Point mutations in a nanobody directed at a DUF2808 domain-containing protein

The target was a DUF2808 domain-containing protein from Cyanobacteriota, possibly a single domain of the full protein. Its site combined a β-strand, neighboring loops rich in hydrophobic residues and a small part of a helix. All structures were computed, and every statement about binding rests on a prediction of interface quality, with nothing measured.

Target sequence: MSRVSLLPMRRTLGWSIAACLLVTTVFAPSAAADTRKTFCHLNVKTPVLKKTQNSAKCQFSQFQGNAYVVMYPASRSPLEFQFPVAQQGLTYQRANYEEGVKFTTPFLTLKVFWADPGTDRKF

Starting nanobody sequence: QLQLVESGGGLVQAGGSLRLSCTASGSTYYMGWFRQGPGKEREFVAHISRSGDSTYYVDSVKGRFTISRDNAKNTLYLQMNSLKSEDTAVYYCAANIRNSVTFDYWGKGTRVTVSS

The two are predicted to dock like this:
């Protein structure tokens, strides 16, 4: 009971954390199974989006056709992309390749590579 | 949760003007307009930065349409000038509430009909 004890509180148990312990039972494979470390290339056609690095490491997650990408430019401000399956073909287009996936909107293109493409263009 | 309500649609003669409004129930980040013409897919029209200082338009409306916003009123505008029959569509307001490049919230739309 070193850090959490807790004399007071609480409620018992650990909850949050213990609960954390407990909620570690929410040890959801979905987080591990649905998330992949990837490499992103972003081409922005609109000045509305703030300028950022064109290439950065990113994470790709997918659940029931809904795709999520979080890009980590050198700055502290991650850039989020949500591609709900219900909007595919309406507000964005998706193209799958052996080397990754490309998302296209009227104002940007995001390429997600499963492996570091270096300077080679794969698609 | 966030609600977007468009207004200002109607019937207008070709060459005329119309101003659309979209009121959000709370603060928004990026906002934009999309439209869907009869028998067509929904298409992007314009979007605007949170501050209103930066805008971007589809080529077919450049020089005729102006997007703007009033953050004190949580309201987005689309001034449509020199209207053409191909501008006939249901116009949808779109927004997000965080720094995201995609839109999570949509209005029900307002109809614009341009008669020749």
């Amino acid at each position: 009971m070193s850090r959490v004890s807790l004399l007071p509180m609480r409620r018992t148990l650990g909850w949050s954390i213990a609960a954390c312990l407990l909620v570690t039972t929410v040890f959801a494979p979905s987080a591990a199974a649905d998330t992949r470390k990837t490499f992103c290339h972003l081409n922005v056609k609109t000045p509305v989006l703030k300028k950022t690095q064109n290439s950065a490491k990113c994470q790709f997650s997918q659940f029931q056709g809904n795709a999520y990408v979080v890009m980590y430019p050198a700055s502290r401000s991650p850039l989020e992309f949500q591609f709900p399956v219900a909007q595919q073909g309406l507000t964005y287009q998706r193209a799958n390749y052996e080397e990754g996936v490309k998302f296209t909107t009227p104002f940007l293109t995001l390429k997600v590579f499963w492996a570091d493409p270096g300077t080679d263009r794969k698609f | 949760q966030l609600q977007l309500v468009e207004s200002g649609g109607g019937l207008v003669q070709a060459g005329g003007s119309l101003r659309l409004s979209c009121t959000a129930s709370g603060s928004t980040y990026y906002m934009g307009w999309f439209r869907q013409g009869p028998g067509k897919e929904r298409e992007f029209v314009a979007h605007i930065s949170r501050s209103g200082d930066s805008t971007y338009y589809v080529d077919s409306v450049k020089g005729r349409f102006t997007i703007s916003r009033d953050n004190a009123k949580n309201t987005l505008y689309l001034q449509m000038n020199s209207l053409k029959s191909e501008d006939t569509a249901v116009y949808y307001c779109a927004a997000n509430i965080r720094n995201s490049v995609t839109f999570d919230y949509w209005g029900k739309g307002t109809r614009v009909t341009v008669s020749s």

Residues were numbered sequentially along each chain, without an antibody numbering scheme. In the starting model, the binder's CDR1 and CDR2 regions faced the target loop spanning Lys45 to Leu49, while CDR3 lay along the target strand from Leu79 to Phe83. Framework residues of the binder met target Thr91, Pro106 and Phe107. Each mutation was made in the binder, and each mutant was compared with the current lead, initially the starting design.

(1) The p.Ser49Thr mutation added a methyl group to a CDR2 serine that only grazed target Val48. It was predicted to be damaging. The mutant could not be placed reliably on the target, and so faint an original contact did not explain the loss.

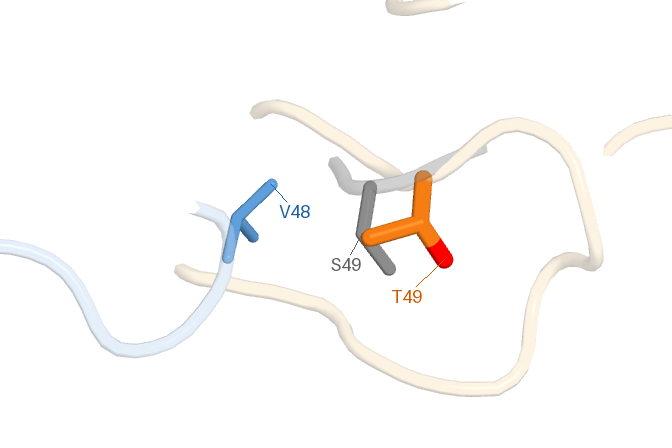
The p.Ser49Thr mutation is shown beside target Val48, with the old side chain in gray, the new one in orange and the target in blue. Only one of the repeated predictions is pictured each time, with dashes for its possible hydrogen bonds; some don't hold up in repeat predictions, and the text doesn't count them.

(2) Binder His47, at the start of CDR2, hydrogen-bonded to target Thr46 and rested against Thr46, Val48 and Phe107. Its replacement, p.His47Val, gave a predicted loss. No dependable model of the complex emerged. Valine is shorter and has no polar side-chain group, so it probably could not bridge the two target loops as histidine had.

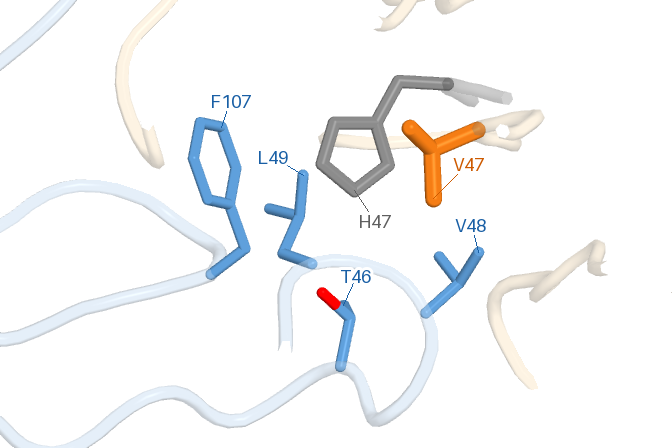
The p.His47Val mutation is shown with target Thr46, Val48, Leu49 and Phe107.

(3) In CDR3, p.Thr102Val altered a threonine that contacted target Gln82 and Phe83 and hydrogen-bonded to the Gln82 backbone. The predicted effect was negative, and the binding geometry became uncertain. Valine has nearly the shape of threonine but carries a methyl in place of the hydroxyl, which suggested that the hydroxyl helped secure CDR3 to the strand.

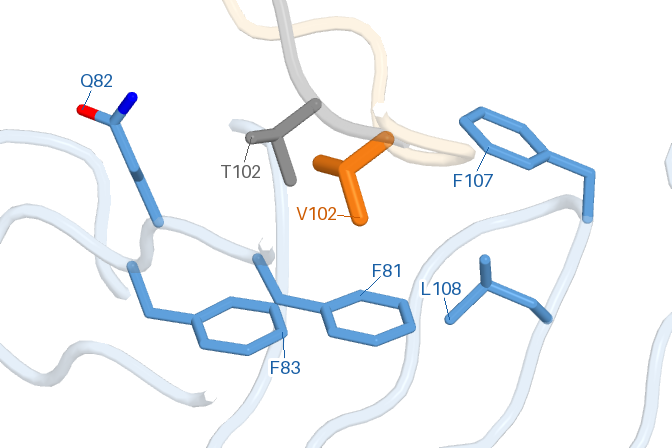
Target Phe81, Gln82, Phe83, Phe107 and Leu108 are drawn around p.Thr102Val.

(4) The p.Tyr56Pro mutation replaced an aromatic residue at the end of CDR2 that lay against target Thr46 and Phe107. It was computed to be unfavorable, with no trustworthy placement of the binder. Proline both removes the aromatic surface and constrains the backbone, and either change could have been responsible.

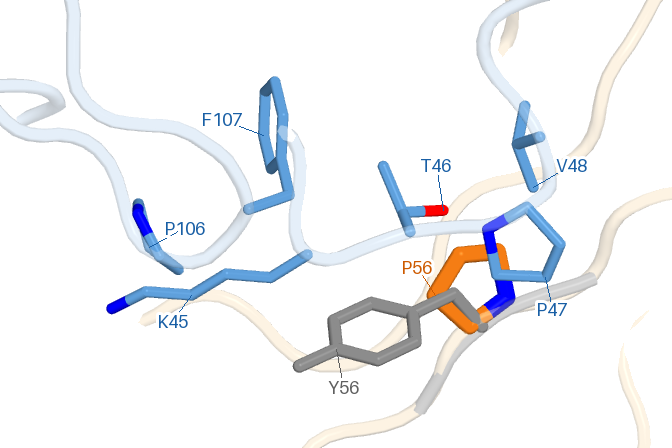
The p.Tyr56Pro mutant is overlaid on the earlier pose, near target Thr46, Pro47 and Phe107.

(5) Binder Thr55 in CDR2 had only marginal contact with target Pro47 and Val48. Introducing a large aromatic side chain through p.Thr55Tyr was predicted to be damaging. The complex was too uncertain for new contacts to be assigned, and the old ones offered no clear cause.

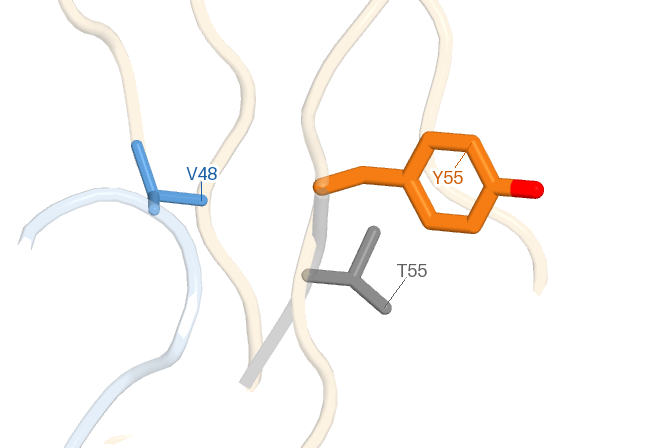
The p.Thr55Tyr mutation appears beside target Val48.

(6) The same threonine, at the fringe of target Pro47 and Val48, was exchanged for another β-branched residue in p.Thr55Ile. A predicted loss followed, again without a reliable pose. Both replacements were larger and more hydrophobic than threonine, so a small polar residue may have supported the local shape of CDR2.

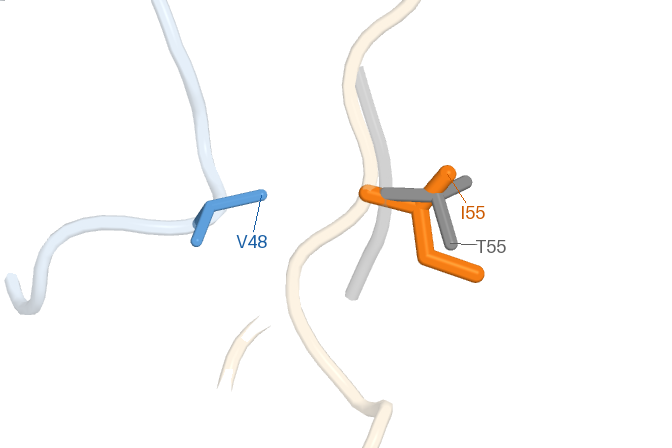
The p.Thr55Ile mutant is superimposed on the earlier pose beside target Val48.

(7) The p.Asn99Ile mutation put a hydrophobic side chain at a CDR3 position that lightly brushed target Leu79 and Glu80. It was predicted to be tolerated, and the current lead was kept. Isoleucine remained just as peripheral, which probably explained the lack of change. Elsewhere, binder Ser54 lost its hydrogen bonds to the backbone of target Pro47 and Val48 without evident net cost.

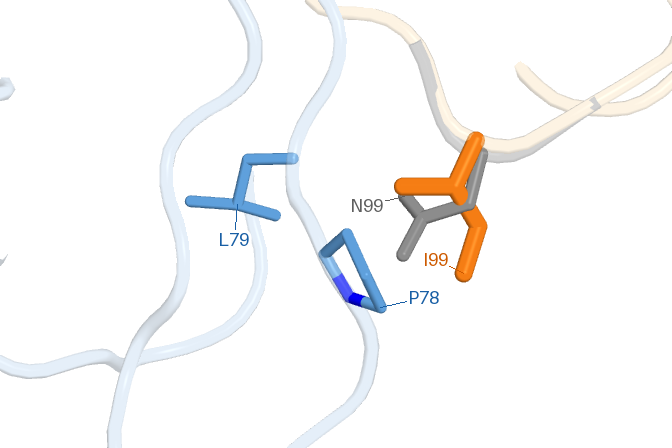
Target Pro78 and Leu79 are shown at p.Asn99Ile, with the old binder overlaid on the new pose.

(8) Binder Ser54 in CDR2 sat against target Val48 and hydrogen-bonded to the backbone of Pro47 and Val48. The p.Ser54Phe mutation was computed to be neutral and was not carried forward. The phenyl ring lay against both target residues, and this nonpolar contact may have offset the missing hydrogen bonds.

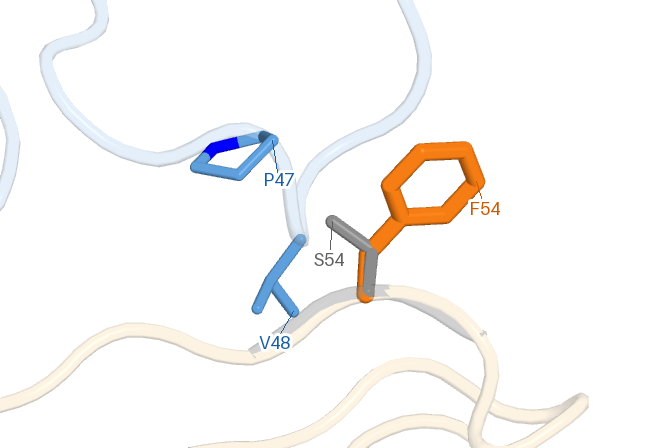
Target Pro47 and Val48 are shown at p.Ser54Phe, with the old binder overlaid on the new pose.

(9) In CDR3, p.Ser100Val replaced a serine that scarcely reached target Glu80. It was predicted to be advantageous, and this mutant became the current lead. Valine made contact with target Gln82, while binder Ser54 lost its hydrogen bond to the target Val48 backbone. The added packing, perhaps aided by valine's preference for an extended backbone, plausibly suited a segment lying along a strand.

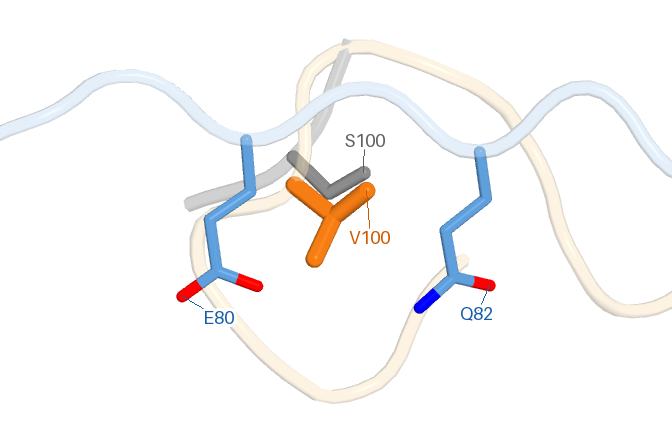
The p.Ser100Val mutation is shown with target Glu80 and Gln82.

(10) In the current lead, binder Ser54 touched target Val48 and hydrogen-bonded to the Pro47 backbone. The predicted effect of p.Ser54His was neutral, so serine stayed. Like phenylalanine, histidine rested on target Pro47 and Val48 without a hydrogen bond, suggesting that ring packing and polar contact were roughly interchangeable here.

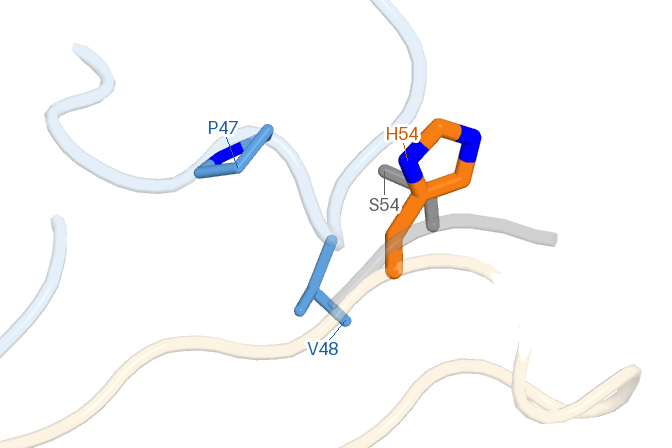
Target Pro47 and Val48 are drawn beside p.Ser54His.

(11) The p.Tyr56Trp mutation enlarged the binder ring that met target Thr46 and Phe107. It was computed to be unfavorable, and the mutant had no well-defined position on the target. Aromatic character alone was apparently insufficient, possibly because the broader indole did not fit the space occupied by tyrosine.

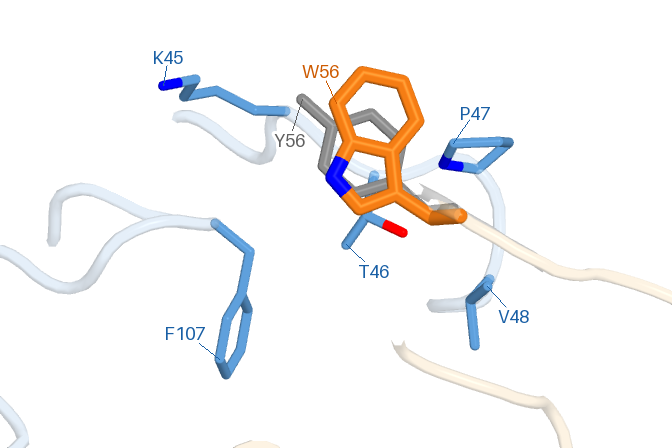
The p.Tyr56Trp mutation appears with target Lys45 to Val48 and Phe107.

(12) The p.His47Val mutation was repeated in the binder carrying Val100, where histidine still hydrogen-bonded to target Thr46 and contacted Thr46, Val48 and Phe107. The predicted loss was large, and no credible pose was obtained. The altered CDR3 evidently could not compensate for removing a side chain that spanned both target loops.

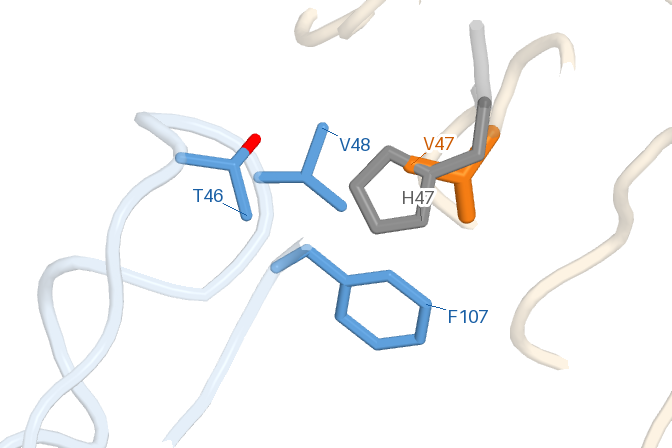
Target Thr46, Val48 and Phe107 are drawn around p.His47Val.

(13) With p.Tyr56Val, a short branched side chain replaced the binder tyrosine lying against target Thr46 and Phe107. The mutation was predicted to be severely damaging. New contacts could not be assigned with confidence. Taken with proline and tryptophan, this result suggested a need for the particular size and shape of tyrosine, beyond simple hydrophobicity.

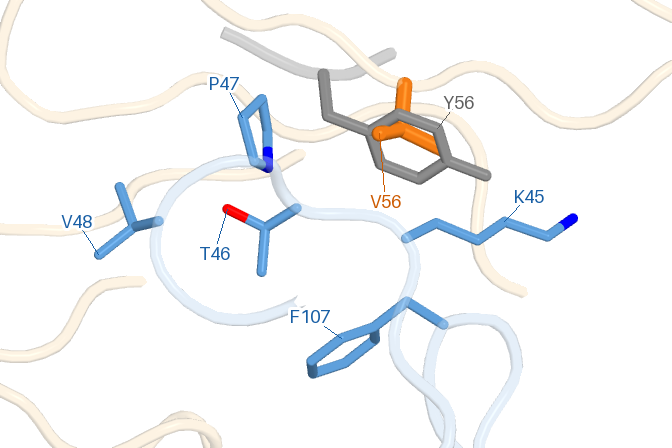
The p.Tyr56Val mutation is shown with target Lys45 to Val48 and Phe107.

(14) Binder Tyr105, at the end of CDR3, made no persistent contact with the target. The p.Tyr105Trp mutation was predicted to be tolerated but was not retained. Tryptophan likewise formed no lasting contact, consistent with a position that contributed little to the interface.

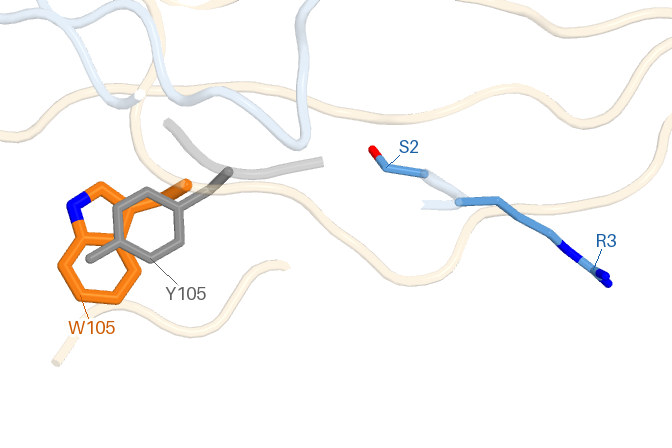
Target Ser2 and Arg3 are drawn with p.Tyr105Trp.

(15) The p.Asp104Asn mutation removed the negative charge from a CDR3 residue in glancing contact with target Gln82 and Gln87. The predicted effect was positive, and Asn104 joined Val100 in the current lead. Asparagine pressed against target Gln82 and hydrogen-bonded to it, while binder Val101 lost contact with target Leu108. Unlike a carboxylate, the amide can donate a hydrogen bond, which may account for the gain.

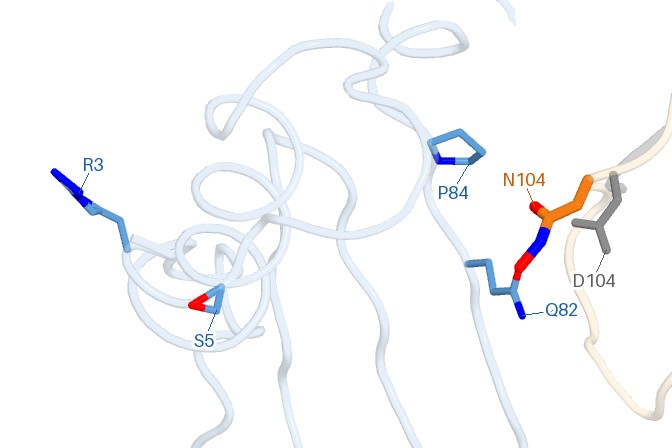
The p.Asp104Asn mutation appears with target Arg3, Ser5, Gln82 and Pro84.

(16) Binder Val101 in CDR3 contacted target Leu49 and Phe81 and shared a main-chain hydrogen bond with Glu80. The p.Val101Tyr mutation was computed to be neutral, leaving the current lead in place. Tyrosine kept those interactions, reached target Leu79 and Leu108, and hydrogen-bonded to the Lys50 backbone. The contacts did not reveal why this wider footprint brought no predicted gain.

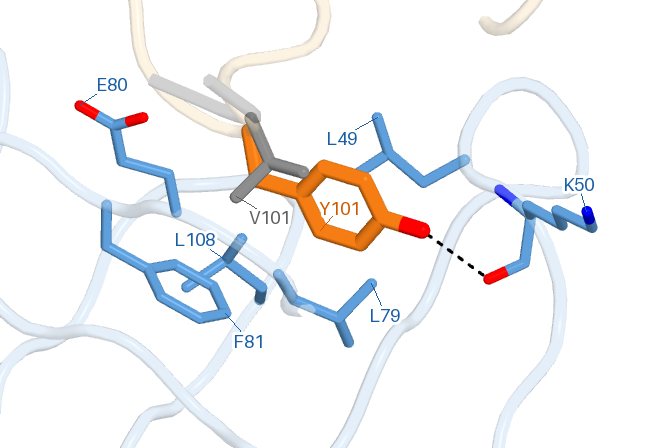
Target Leu49, Lys50, Leu79 to Phe81 and Leu108 are drawn around p.Val101Tyr.

(17) The p.Val100Tyr mutation replaced the CDR3 valine, which by then touched both target Glu80 and Gln82. The result was a predicted loss. Tyrosine preserved these contacts and hydrogen-bonded to Glu80, and binder Val101 regained target Leu108, so the contacts did not account for the outcome. A compact β-branched residue may have suited the local backbone better than either serine or tyrosine.

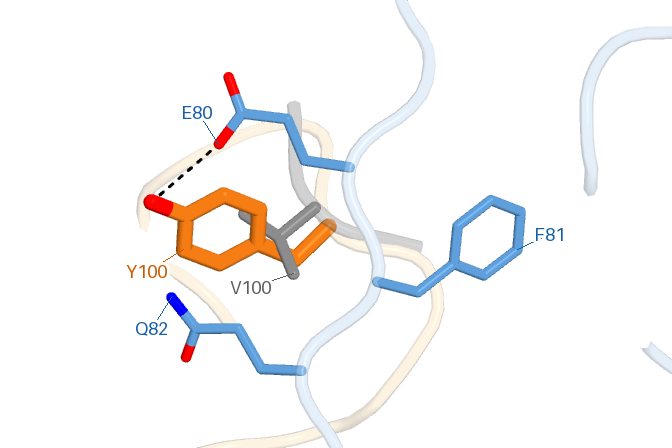
The p.Val100Tyr mutation is shown with target Glu80, Phe81 and Gln82.

(18) In CDR1, p.Tyr30His placed a smaller ring where tyrosine had contacted target Val48 and Leu49. It was computed to be favorable and was carried into the current lead. Histidine kept only the Val48 contact. In CDR3, binder Asn99 gained a main-chain hydrogen bond with target Glu80, Val101 reached target Leu79, and Thr102 reached target Phe81. Meanwhile, binder Phe34 parted from target Thr91, Tyr56 from target Phe107, and Arg98 from its salt bridge with target Glu80. The smaller ring may have let CDR3 settle closer to the strand, outweighing these losses.

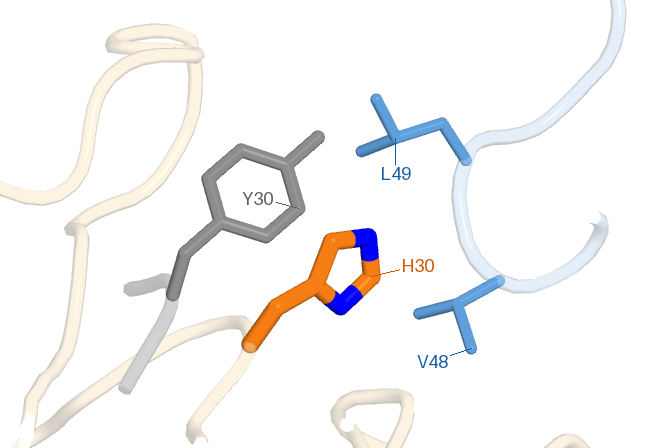
Target Val48 and Leu49 are drawn beside p.Tyr30His.

(19) Binder Tyr56 now lay against target Thr46 and Pro47, and p.Tyr56His gave it a smaller, more polar ring. The predicted effect was strongly negative. Histidine contacted target Pro47 and Val48 in a shifted pose, in which binder His30 lost target Val48, Phe44 exchanged target Pro106 for Thr46, and His47 lost target Phe107. Binder Arg98 recovered its salt bridge with target Glu80, and Val100 gained target Phe81. Tyrosine therefore seemed to help set the orientation of the whole nanobody, in keeping with the predicted losses for its other replacements.

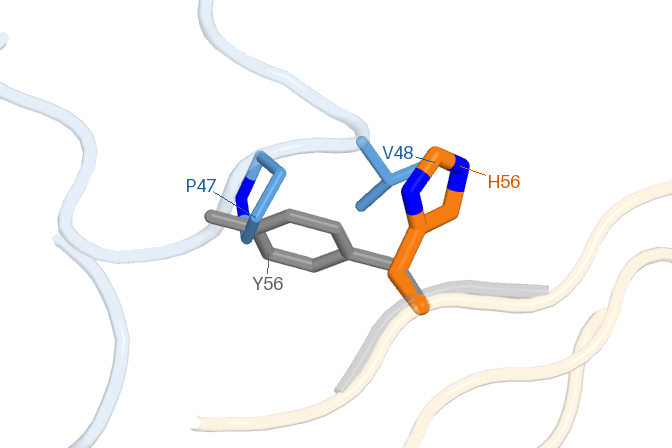
Target Pro47 and Val48 are shown at p.Tyr56His, with the old binder overlaid on the new pose.

The best design overall was mutant 18, which combined p.Tyr30His, p.Ser100Val and p.Asp104Asn. It showed a large predicted gain over the starting nanobody, and its interface was modelled with confidence.

Final nanobody sequence: QLQLVESGGGLVQAGGSLRLSCTASGSTYHMGWFRQGPGKEREFVAHISRSGDSTYYVDSVKGRFTISRDNAKNTLYLQMNSLKSEDTAVYYCAANIRNVVTFNYWGKGTRVTVSS

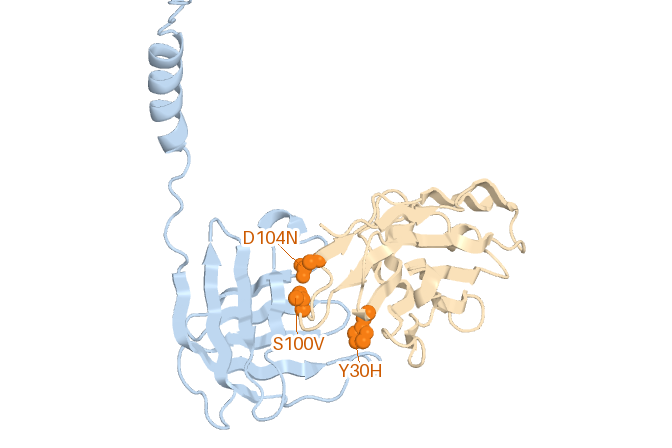
The final complex is shown with the target in pale blue, the binder in pale orange and the side chains that differ from the start as orange spheres.

Taken together, the predictions favored a binder that paired CDR3 with the target strand. Binder Asn99 and Val101 made main-chain hydrogen bonds with target Glu80, while Thr102 and Asn104 bonded to the backbone of target Gln82. The preferred side chains were a compact valine at position 100, a hydroxyl-bearing threonine at 102 and a neutral amide at 104. At 101, either valine or tyrosine covered the hydrophobic patch around target Leu49 and Phe81.

Against the target loops, the predictions favored rings of particular sizes: binder His47 between target Val48 and Phe107, Tyr56 on target Thr46 and Pro47, and His30 on target Val48. Binder Phe34, Phe44 and Phe103 also met target Phe107, and Trp106 met target Thr91, although none of these was varied.

The predictions argued against valine at binder positions 47 and 102, tyrosine at 100, every replacement tried for Tyr56, and the larger residues tried at Ser49 and Thr55, despite the slight contacts of those two positions. Positions 54, 99 and 105 accepted the substitutions tested without benefit, and added contacts alone were an unreliable guide to predicted binding.